Mutating a minibinder against a phosphatidylethanolamine-binding protein

The starting design is a 63-residue minibinder that lays three strands and a helix against a phosphatidylethanolamine-binding protein from Microbotryomycetes. All structures and binding effects here are computed, not measured.

Target: MNGPLKTVHSALEKAELLGTPYFPSSFRPQVLLQVSFSSTGVSAQLGNELTPAETKETPVISFVTEDTDLTYAVLSFDPDAPSREDQKFGPWRHLIQGGLKVKPESTEVTVIEEPLTPWAPPSPGQGTGPHRYCFALYKQTQTILPMAEQSHIQGNERPERRTFKVADFAQQNGLELIGFNYFLCENP

Starting binder: MKFKIEVKKRRNKKGKIVYKILLDGVPFAIFVSDSNAKEKLKKKIKEILEMFMDDEEEYKDLL

Predicted structure:
């Protein structure tokens, strides 16, 4: 891995995410994933702290690829629901967005599909400490199946976002993991 | 460890200059240049420093 990709991999280790079902120990990042919140001007920076107020809008996804004819997907989830110490509702499903297509000669992404799961902003419980808000970038080998065909998702209501089976979802929908970023968010 | 930040440019088929920013050969950003190219470069370099570096002052002269 080149230096900055090794930094992403080390951030996974530091965050205690590498070797979990979401990020297999064999995973090696291939792209530098950028996740930004345009109205507040903040972004995920491999474990920086952001506030609920800063992250209310659907994040803007960007990255560089040589395969601008392909589509990509991002999954965002919080394994720490209700807390890092008690993860009985984790991973909590914050975003499922397929149809990410990188414009030629650009880092800008066009979104050509509706999200299967629209962004739910971070709303960590008061006094539960920092939660890890993970973003996993995937190359698509197929379109994401419609909700009625999903084996592990029945809807997008808050209770239905609990215990998201990230790896099973990725396998069912032909998603190949290529990138990672995250931020921490808490409600003190 | 510090990364080598490279800014490469080429002319595309439409005659426009395209900038590519690389960290140790890994692409971070690509954009087509316009009258704001210098500001776009500064912004992207700041983002790199925030994500990957611990000493912003050392890289300020890249701009």
């Amino acid at each position: 891995m080149n230096g900055p990709l090794k930094t992403v991999h080390s951030a996974l280790e530091k965050a205690e995410l590498l070797g979990t079902p979401y990020f297999p120990s064999s995973f090696r990042p291939q792209v530098l994933l950028q996740v930004s919140f345009s109205s507040t001007g903040v972004s995920a920076q491999l474990g920086n702290e952001l506030t609920p107020a800063e992250t209310k809008e659907t994040p803007v996804i960007s990255f560089v690829t040589e395969d601008t004819d392909l589509t990509y997907a991002v999954l965002s989830f919080d394994p720490d629901a209700p807390s890092r110490e008690d993860q009985k509702f984790g991973p909590w499903r914050h975003l499922i967005q397929g149809g990410l297509k990188v414009k030629p000669e650009s880092t800008e992404v066009t979104v050509i599909e509706e999200p299967l799961t629209p962004w739910a902003p971070p709303s960590p419980g008061q006094g539960t400490g920092p939660h890890r808000y993970c973003f996993a970038l995937y190359k698509q080998t197929q379109t994401i199946l419609p909700m009625a065909e999903q084996s592990h998702i029945q809807g997008n209501e808050r209770p239905e976002r609990r215990t998201f089976k990230v790896a099973d979802f990725a396998q069912q929908n032909g998603l190949e993991l290529i990138g990672f970023n995250y931020f921490l968010c808490e409600n003190p | 460890m510090k990364f080598k930040i490279e800014v490469k440019k080429r002319r595309n088929k439409k005659g426009k200059i395209v900038y590519k920013i690389l960290l140790d050969g890994v692409p971070f950003a690509i954009f087509v240049s316009d009258s704001n190219a210098k500001e776009k470069l500064k912004k992207k370099i700041k983002e790199i420093l925030e994500m990957f570096m611990d000493d912003e002052e050392e890289y300020k002269d890249l701009l």

Along the binder's third strand, Val26 sits among target Asn2, Pro4, Leu5 and Leu32, Phe28 covers target Leu32 and Gln34, and Ile30 pairs its backbone with target Thr107. The first two strands reach target Glu105 and Glu66, while the helix contributes Lys44, Met51 and Phe52. Mutations always name binder residues, and each mutant is built on and compared with the template, the best design so far.

The first mutant combines Phe3Trp, Asp24Leu and Met51Tyr. Loop residues Phe3 and Asp24 meet the target's N-terminal segment, and Met51 lies against target Gln45 and Leu46. The result is a predicted loss. Tyr51 hydrogen-bonds to target Leu33 and Asn181, but Trp3 disengages and the backbone bonds to target Asn2 and Gln45 disappear, which may outweigh the additions.

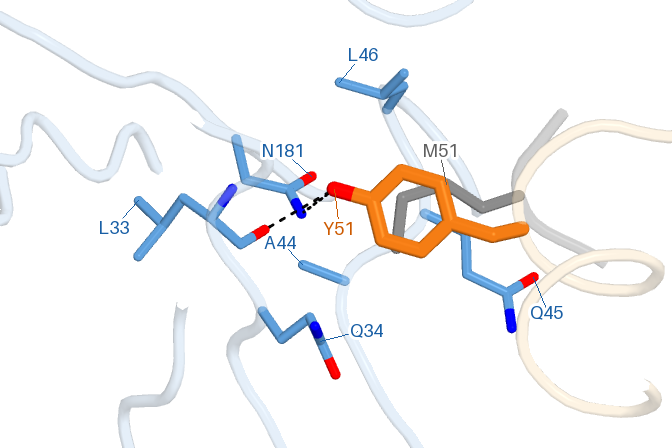
Met51Tyr near target Leu33, Gln45, Leu46 and Asn181, with the old side chain gray, the new one orange and target residues blue. The close-ups each come from a single predicted structure, whose polar contacts are dashed; the description keeps to bonds found in a majority of the models.

Next come Gly25Arg, Phe28Leu and Phe31Lys. Phe28 adds a backbone hydrogen bond to its packing against target Gln34, while Gly25 and Phe31 only graze the target. This mutant is far inferior by the score. Leu28 keeps neither the bond nor close packing, suggesting that leucine fills this space poorly.

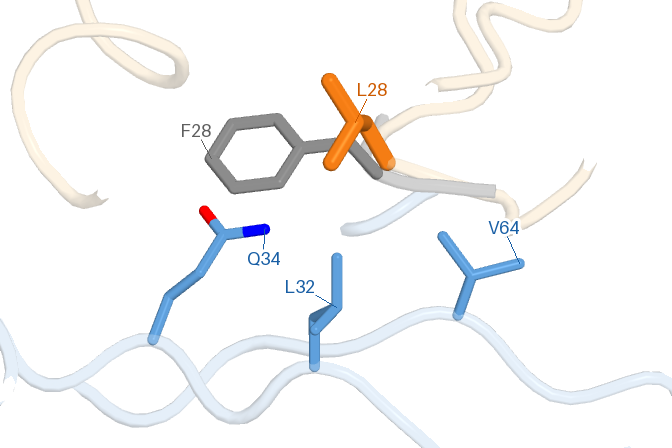
Phe28Leu with target Leu32, Gln34 and Val64.

Arg10Tyr replaces a first-strand salt bridge to target Glu105, Glu50Lys changes a helix residue skimming target Gln45, and Asp54Glu alters a loop with no stable contact there. Together they give a predicted gain and become the template. Tyr10 only brushes Glu105, while Lys50 settles against Gln45. Lysine's long side chain may supply useful packing, though its effect is not isolated.

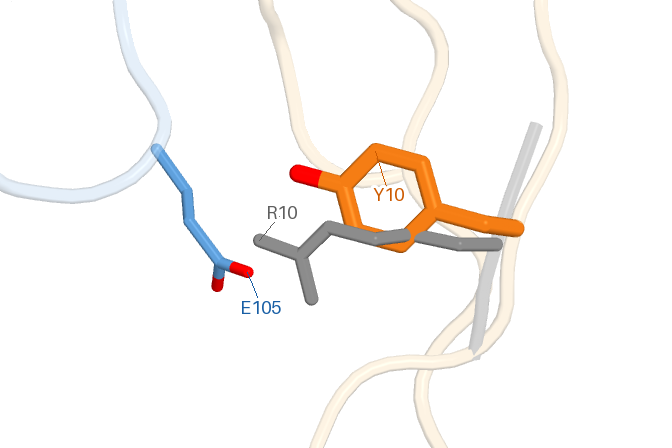
Arg10Tyr beside target Glu105.

Leu23Phe, Asp24Val and Phe28Trp change a second-strand contact with target Pro4, the backbone bond to target Asn2 and the ring over target Leu32. The score is essentially unchanged, so the template stays. Trp28 preserves the old contacts, as another aromatic plausibly would. Phe23 and Val24 both meet Pro4, perhaps offsetting the loss of the Asn2 bond and of binder Phe3's contacts.

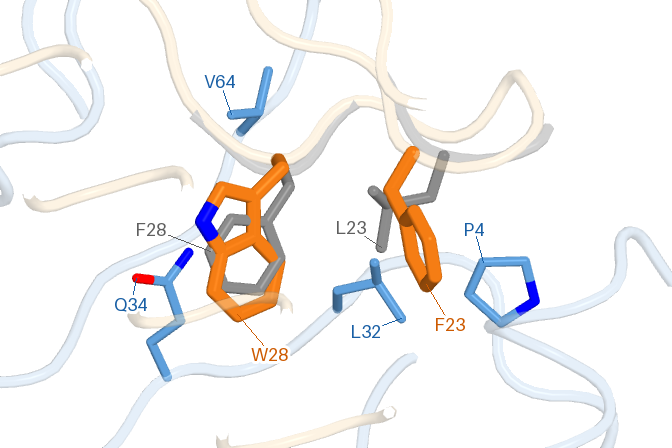
Phe28Trp and Leu23Phe with target Pro4, Leu32, Gln34 and Val64.

Lys20Tyr, Lys44Leu and Lys50Ser replace lysines that respectively form a salt bridge with target Glu66, hydrogen-bond to target Gln34 and lean on target Gln45. By the model, binding is about as likely as before, and the template is kept. The replacements make little or no contact, so none of these interactions appears essential.

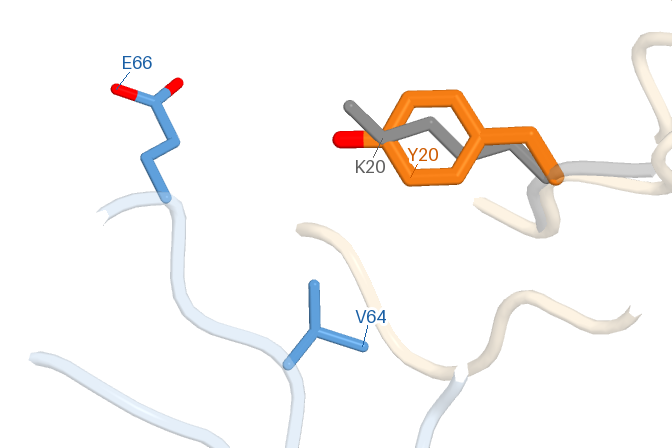
Lys20Tyr near target Val64 and Glu66.

Tyr10Ser and Leu23Trp, at positions near target Glu105 and Pro4, accompany Phe52Ile, which removes a ring spanning target Pro4, Thr7, Leu32 and Leu46. The mutant is inferior by the score. Trp23 still meets Pro4, but Ser10, Ile52 and binder Phe3 lose their contacts. Reduced coverage of this largely nonpolar patch is a likely cause.

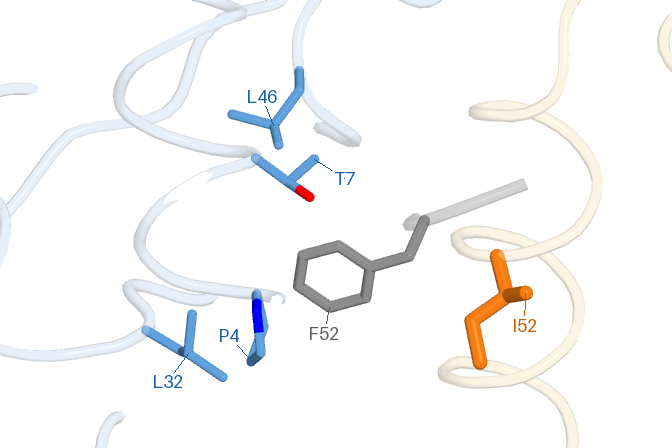
Phe52Ile with target Pro4, Thr7, Leu32 and Leu46.

Phe3Val and Leu23Gly shrink two residues around target Pro4, and Ile30Val shortens one against target Val64, Glu105 and Ser106. The model finds this mutant less likely to bind. Val30 retains its contacts, whereas Val3 lets go and Gly23 hardly reaches Pro4, which points to uncovering the proline as the cost.

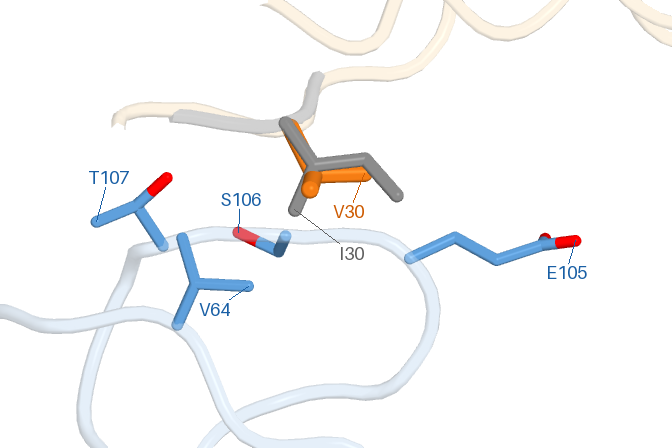
Ile30Val with target Val64, Glu105, Ser106 and Thr107.

Phe3Met and Phe28Met replace the rings on target Pro4 and Leu32, and Glu47Arg changes a helix residue skirting target Gln34. A large predicted loss follows. Met3 keeps its contacts and Arg47 makes only glancing ones. Met28 holds the backbone bond to Gln34 but stops packing against it, so a flexible chain may substitute poorly for a flat ring.

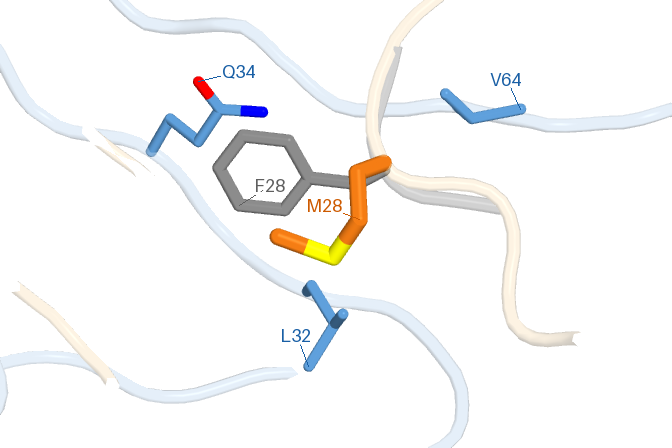
Phe28Met with target Leu32, Gln34 and Val64.

Leu23Phe, Asp24Asn and Phe52Tyr all alter residues touching the target's N-terminal segment. The combination is far inferior by the score. Tyr52 loses target Leu32 and Leu46, Asn24 trades the target Asn2 bond for contact with Pro4, and binder Phe3 disengages. Those last two effects also occur in the neutral Leu23Phe mutant, so suspicion falls on tyrosine's hydroxyl in a nonpolar site.

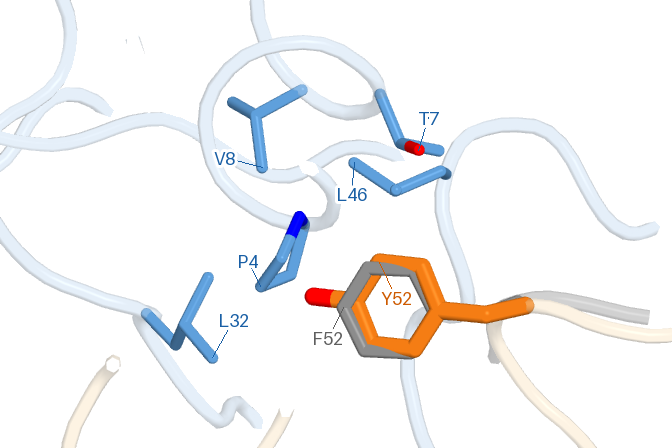
Phe52Tyr with target Pro4, Thr7, Leu32 and Leu46.

Phe3Val returns with Asn12His and Ala29Glu. Phe3 covers target Gly3 and Pro4, Asn12 hydrogen-bonds to target Glu105, and Ala29 lightly meets target Val64 and Thr107. This is a predicted loss. Glu29 gains hydrogen bonds to target Gln34 and Thr107, but they apparently cannot repay weaker packing by Val3, the lost Glu105 bond and the broken salt bridge to target Glu66.

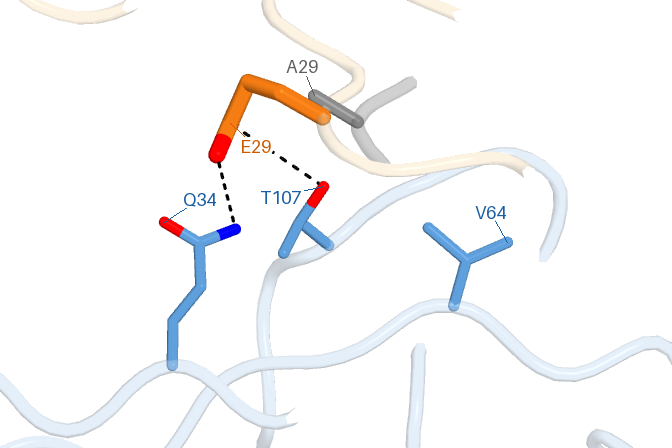
Ala29Glu with target Gln34, Val64 and Thr107.

Another mutant joins Phe28Leu and Lys44Tyr, both replacing partners of target Gln34, with Phe52Tyr over target Leu32 and Leu46. It is less likely to bind, by the model. Tyr52 keeps the old contacts this time. Leu28 retains its backbone bond but no longer rests against Gln34, and Tyr44 loses the hydrogen bond, so a looser hold on that glutamine may contribute.

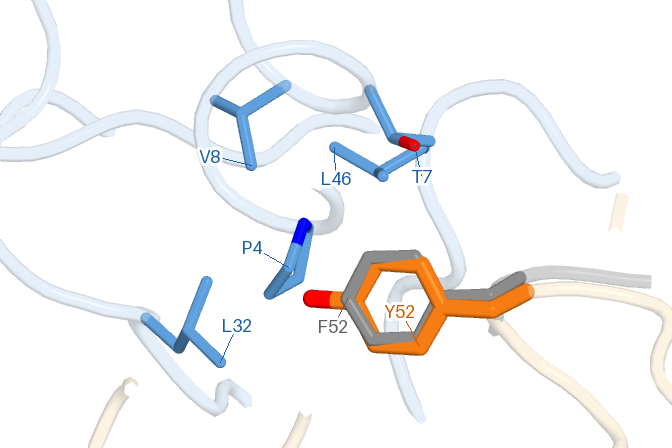
Phe52Tyr among target Pro4, Thr7, Val8, Leu32 and Leu46.

Asp24Thr, Ile30Val and Phe31Trp change two residues whose backbones bond to target Asn2 and Thr107, and one at the edge of target Glu105. The predicted loss is large, and the model cannot place the binder reliably. That leaves no contacts from which to draw an explanation.

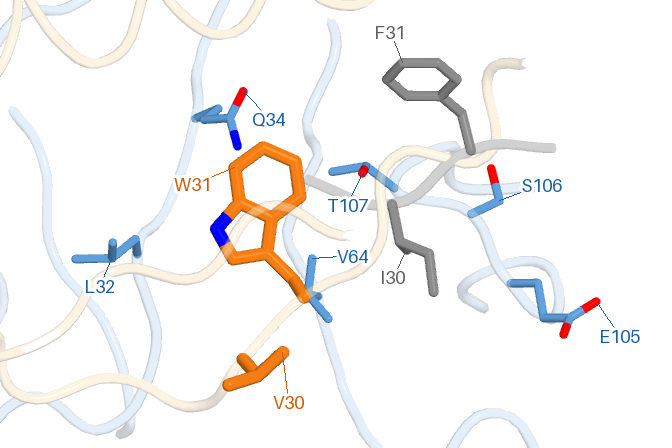
Ile30Val and Phe31Trp laid onto the template's pose, near target Val64, Glu105, Ser106 and Thr107.

Asp24Leu and Ile30Leu revisit those backbone-bonded positions, alongside Val32Leu, where the valine grazes target Glu105. By the model, this mutant is much less likely to bind. Leu30 keeps the same partners, Leu24 exchanges the target Asn2 bond for contact with Pro4, and binder Leu32 makes no lasting contact. These changes hardly explain so large a drop, though losing two strand-favoring, beta-branched residues might.

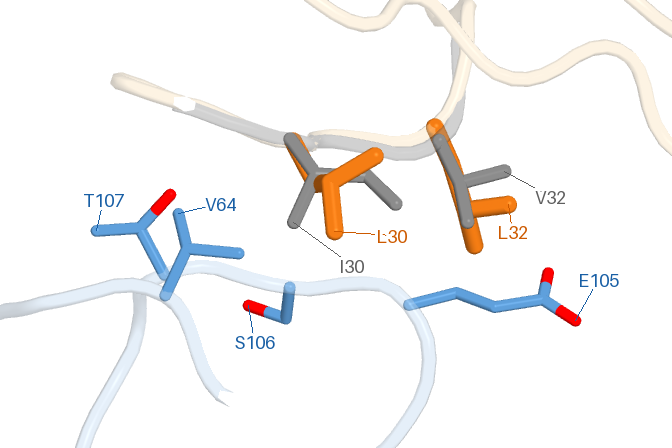
Ile30Leu and Val32Leu with target Val64, Glu105, Ser106 and Thr107.

Phe3His, Ile30Tyr and Glu47His alter residues on target Pro4, paired with target Thr107 and just reaching target Gln34, respectively. The outcome is inferior by the score. His47 gains a hydrogen bond to target Gln45, but His3 leaves Pro4 and Tyr30 loses the backbone-to-backbone bond with Thr107. The bulky tyrosine may disturb the strand pairing.

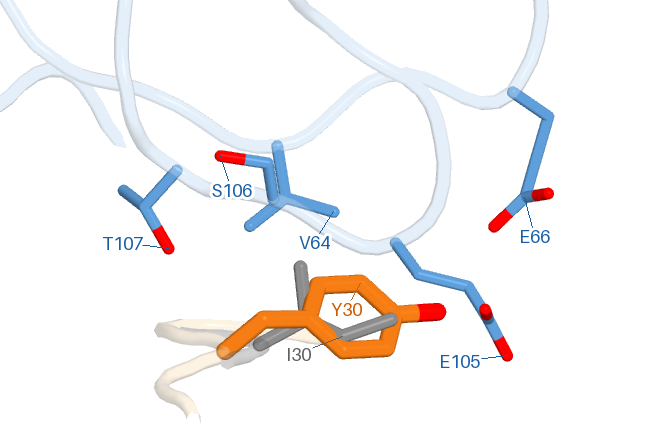
Ile30Tyr with target Val64, Glu66, Glu105, Ser106 and Thr107.

Ala29Ile and Val32Arg change marginal third-strand contacts, while Met51Ser shortens the side chain lying on target Gln45 and Leu46. They bring a large predicted loss. Ile29 and Arg32 remain marginal, and Ser51 hydrogen-bonds to Gln45 without methionine's packing. Contacts elsewhere with target Gly3, Pro4 and Glu66 also drop out, suggesting a wider loosening.

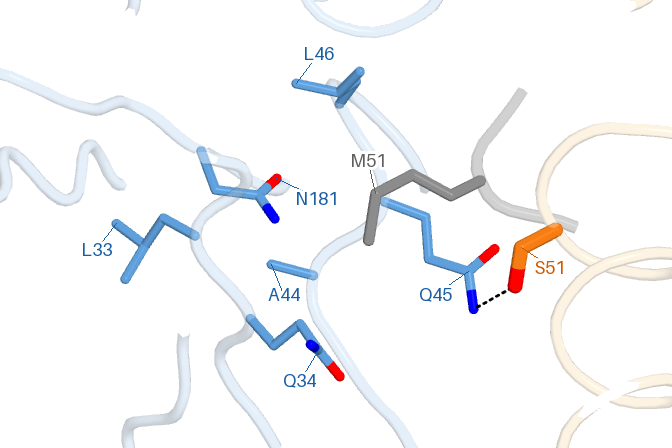
Met51Ser near target Leu33, Gln45, Leu46 and Asn181.

Asn12Lys, Phe28Met and Lys50Tyr replace partners of target Glu105, Gln34 and Gln45, in that order. By the score, the mutant is far inferior. Lys12 forms a salt bridge with Glu105, but Tyr50 makes only faint contact and Met28 again gives up packing against Gln34. The missing ring is a plausible cause, since Lys50 has been replaced before without a net penalty.

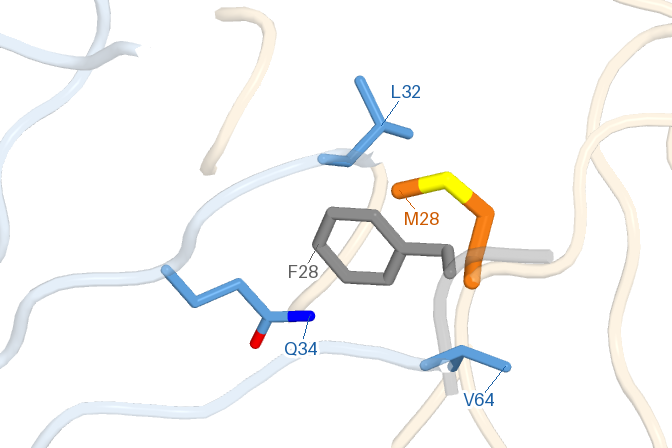
Phe28Met beside target Leu32, Gln34 and Val64.

Ile30Val, Glu47Ser and Phe52Leu trim the residue paired with target Thr107, the acid near target Gln34 and the ring reaching from target Pro4 to Leu46. This mutant is superior by the score and becomes the template. Val30 keeps its contacts, Ser47 stays peripheral, and Leu52 meets only target Pro4 and Thr7. Binder Ile48 takes over the packing against target Leu32 and Gln34 from Phe28, and binder Met51 reaches target Leu33. Smaller side chains may let the helix settle differently.

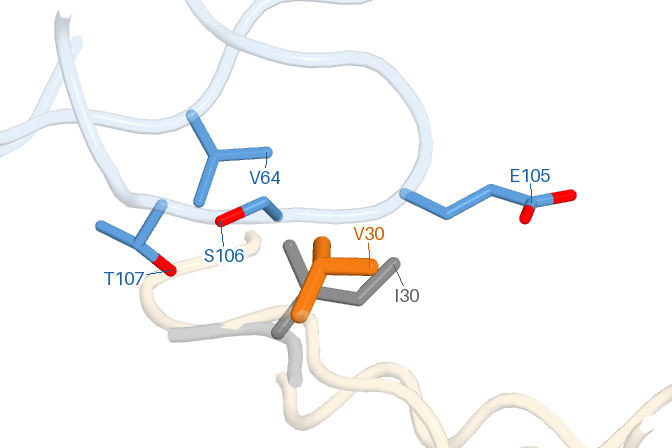
Ile30Val beside target Val64, Glu105, Ser106 and Thr107.

Phe31Leu replaces a ring that skims target Glu105, and Ala37Ile and Leu41Ile change helix residues with no stable target contact. The result is a predicted gain, and all three are carried forward. None of the new residues steadily touches the target, so their contacts do not explain it. Better packing within the binder is one possibility.

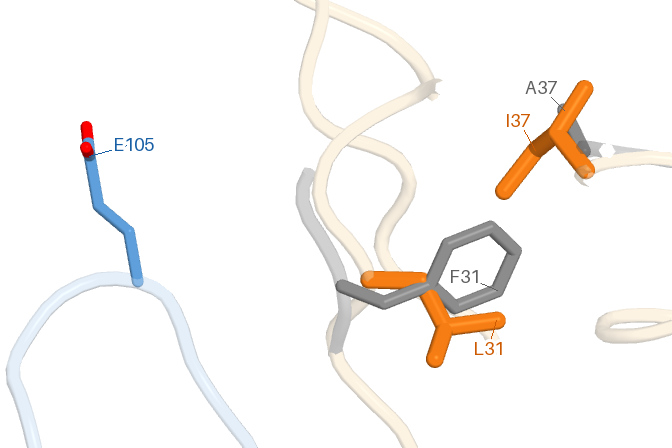
Phe31Leu and Ala37Ile, with target Glu105.

That mutant is the best overall, far superior to the start by the score and with a confidently predicted interface. It carries Arg10Tyr, Ile30Val, Phe31Leu, Ala37Ile, Leu41Ile, Glu47Ser, Glu50Lys, Phe52Leu and Asp54Glu.

Final binder: MKFKIEVKKYRNKKGKIVYKILLDGVPFAVLVSDSNIKEKIKKKIKSILKMLMEDEEEYKDLL

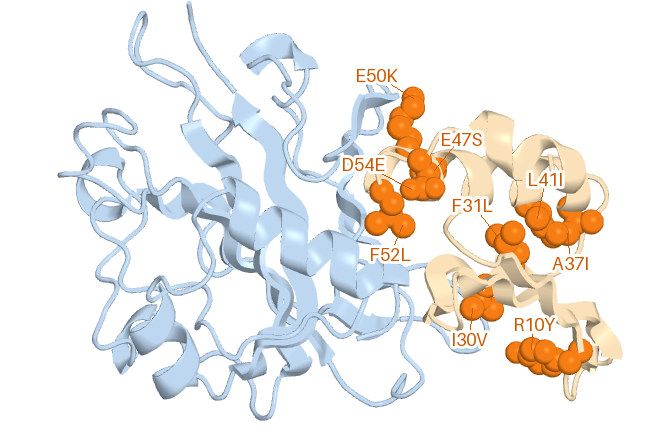
The final complex, with the target pale blue, the binder pale orange and side chains that differ from the start as orange spheres.

Because mutations come in groups, preferences at single positions remain inferences. The predictions favor a binder held by backbone hydrogen bonds from positions 24, 28 and 30 to target Asn2, Gln34 and Thr107, with valine or isoleucine at 30. They favor an aromatic at 28, although its packing against the target passes to Ile48 in the final design. Nonpolar Phe3, Leu23 and Val26 surround target Pro4, while Ile48, Met51 and Leu52 present a nonpolar helix face to target Leu32, Leu33, Gln34 and Thr7. Polar Asn12 bonds to target Glu105, but the salt bridges look dispensable.

The predictions disfavor combinations with leucine or methionine at binder position 28, leucine or tyrosine at 30, serine or tyrosine at 51, or isoleucine or tyrosine at 52, and those that strip side chains from around target Pro4. An added hydrogen bond or salt bridge repeatedly fails to give a predicted gain when existing packing is lost along with it.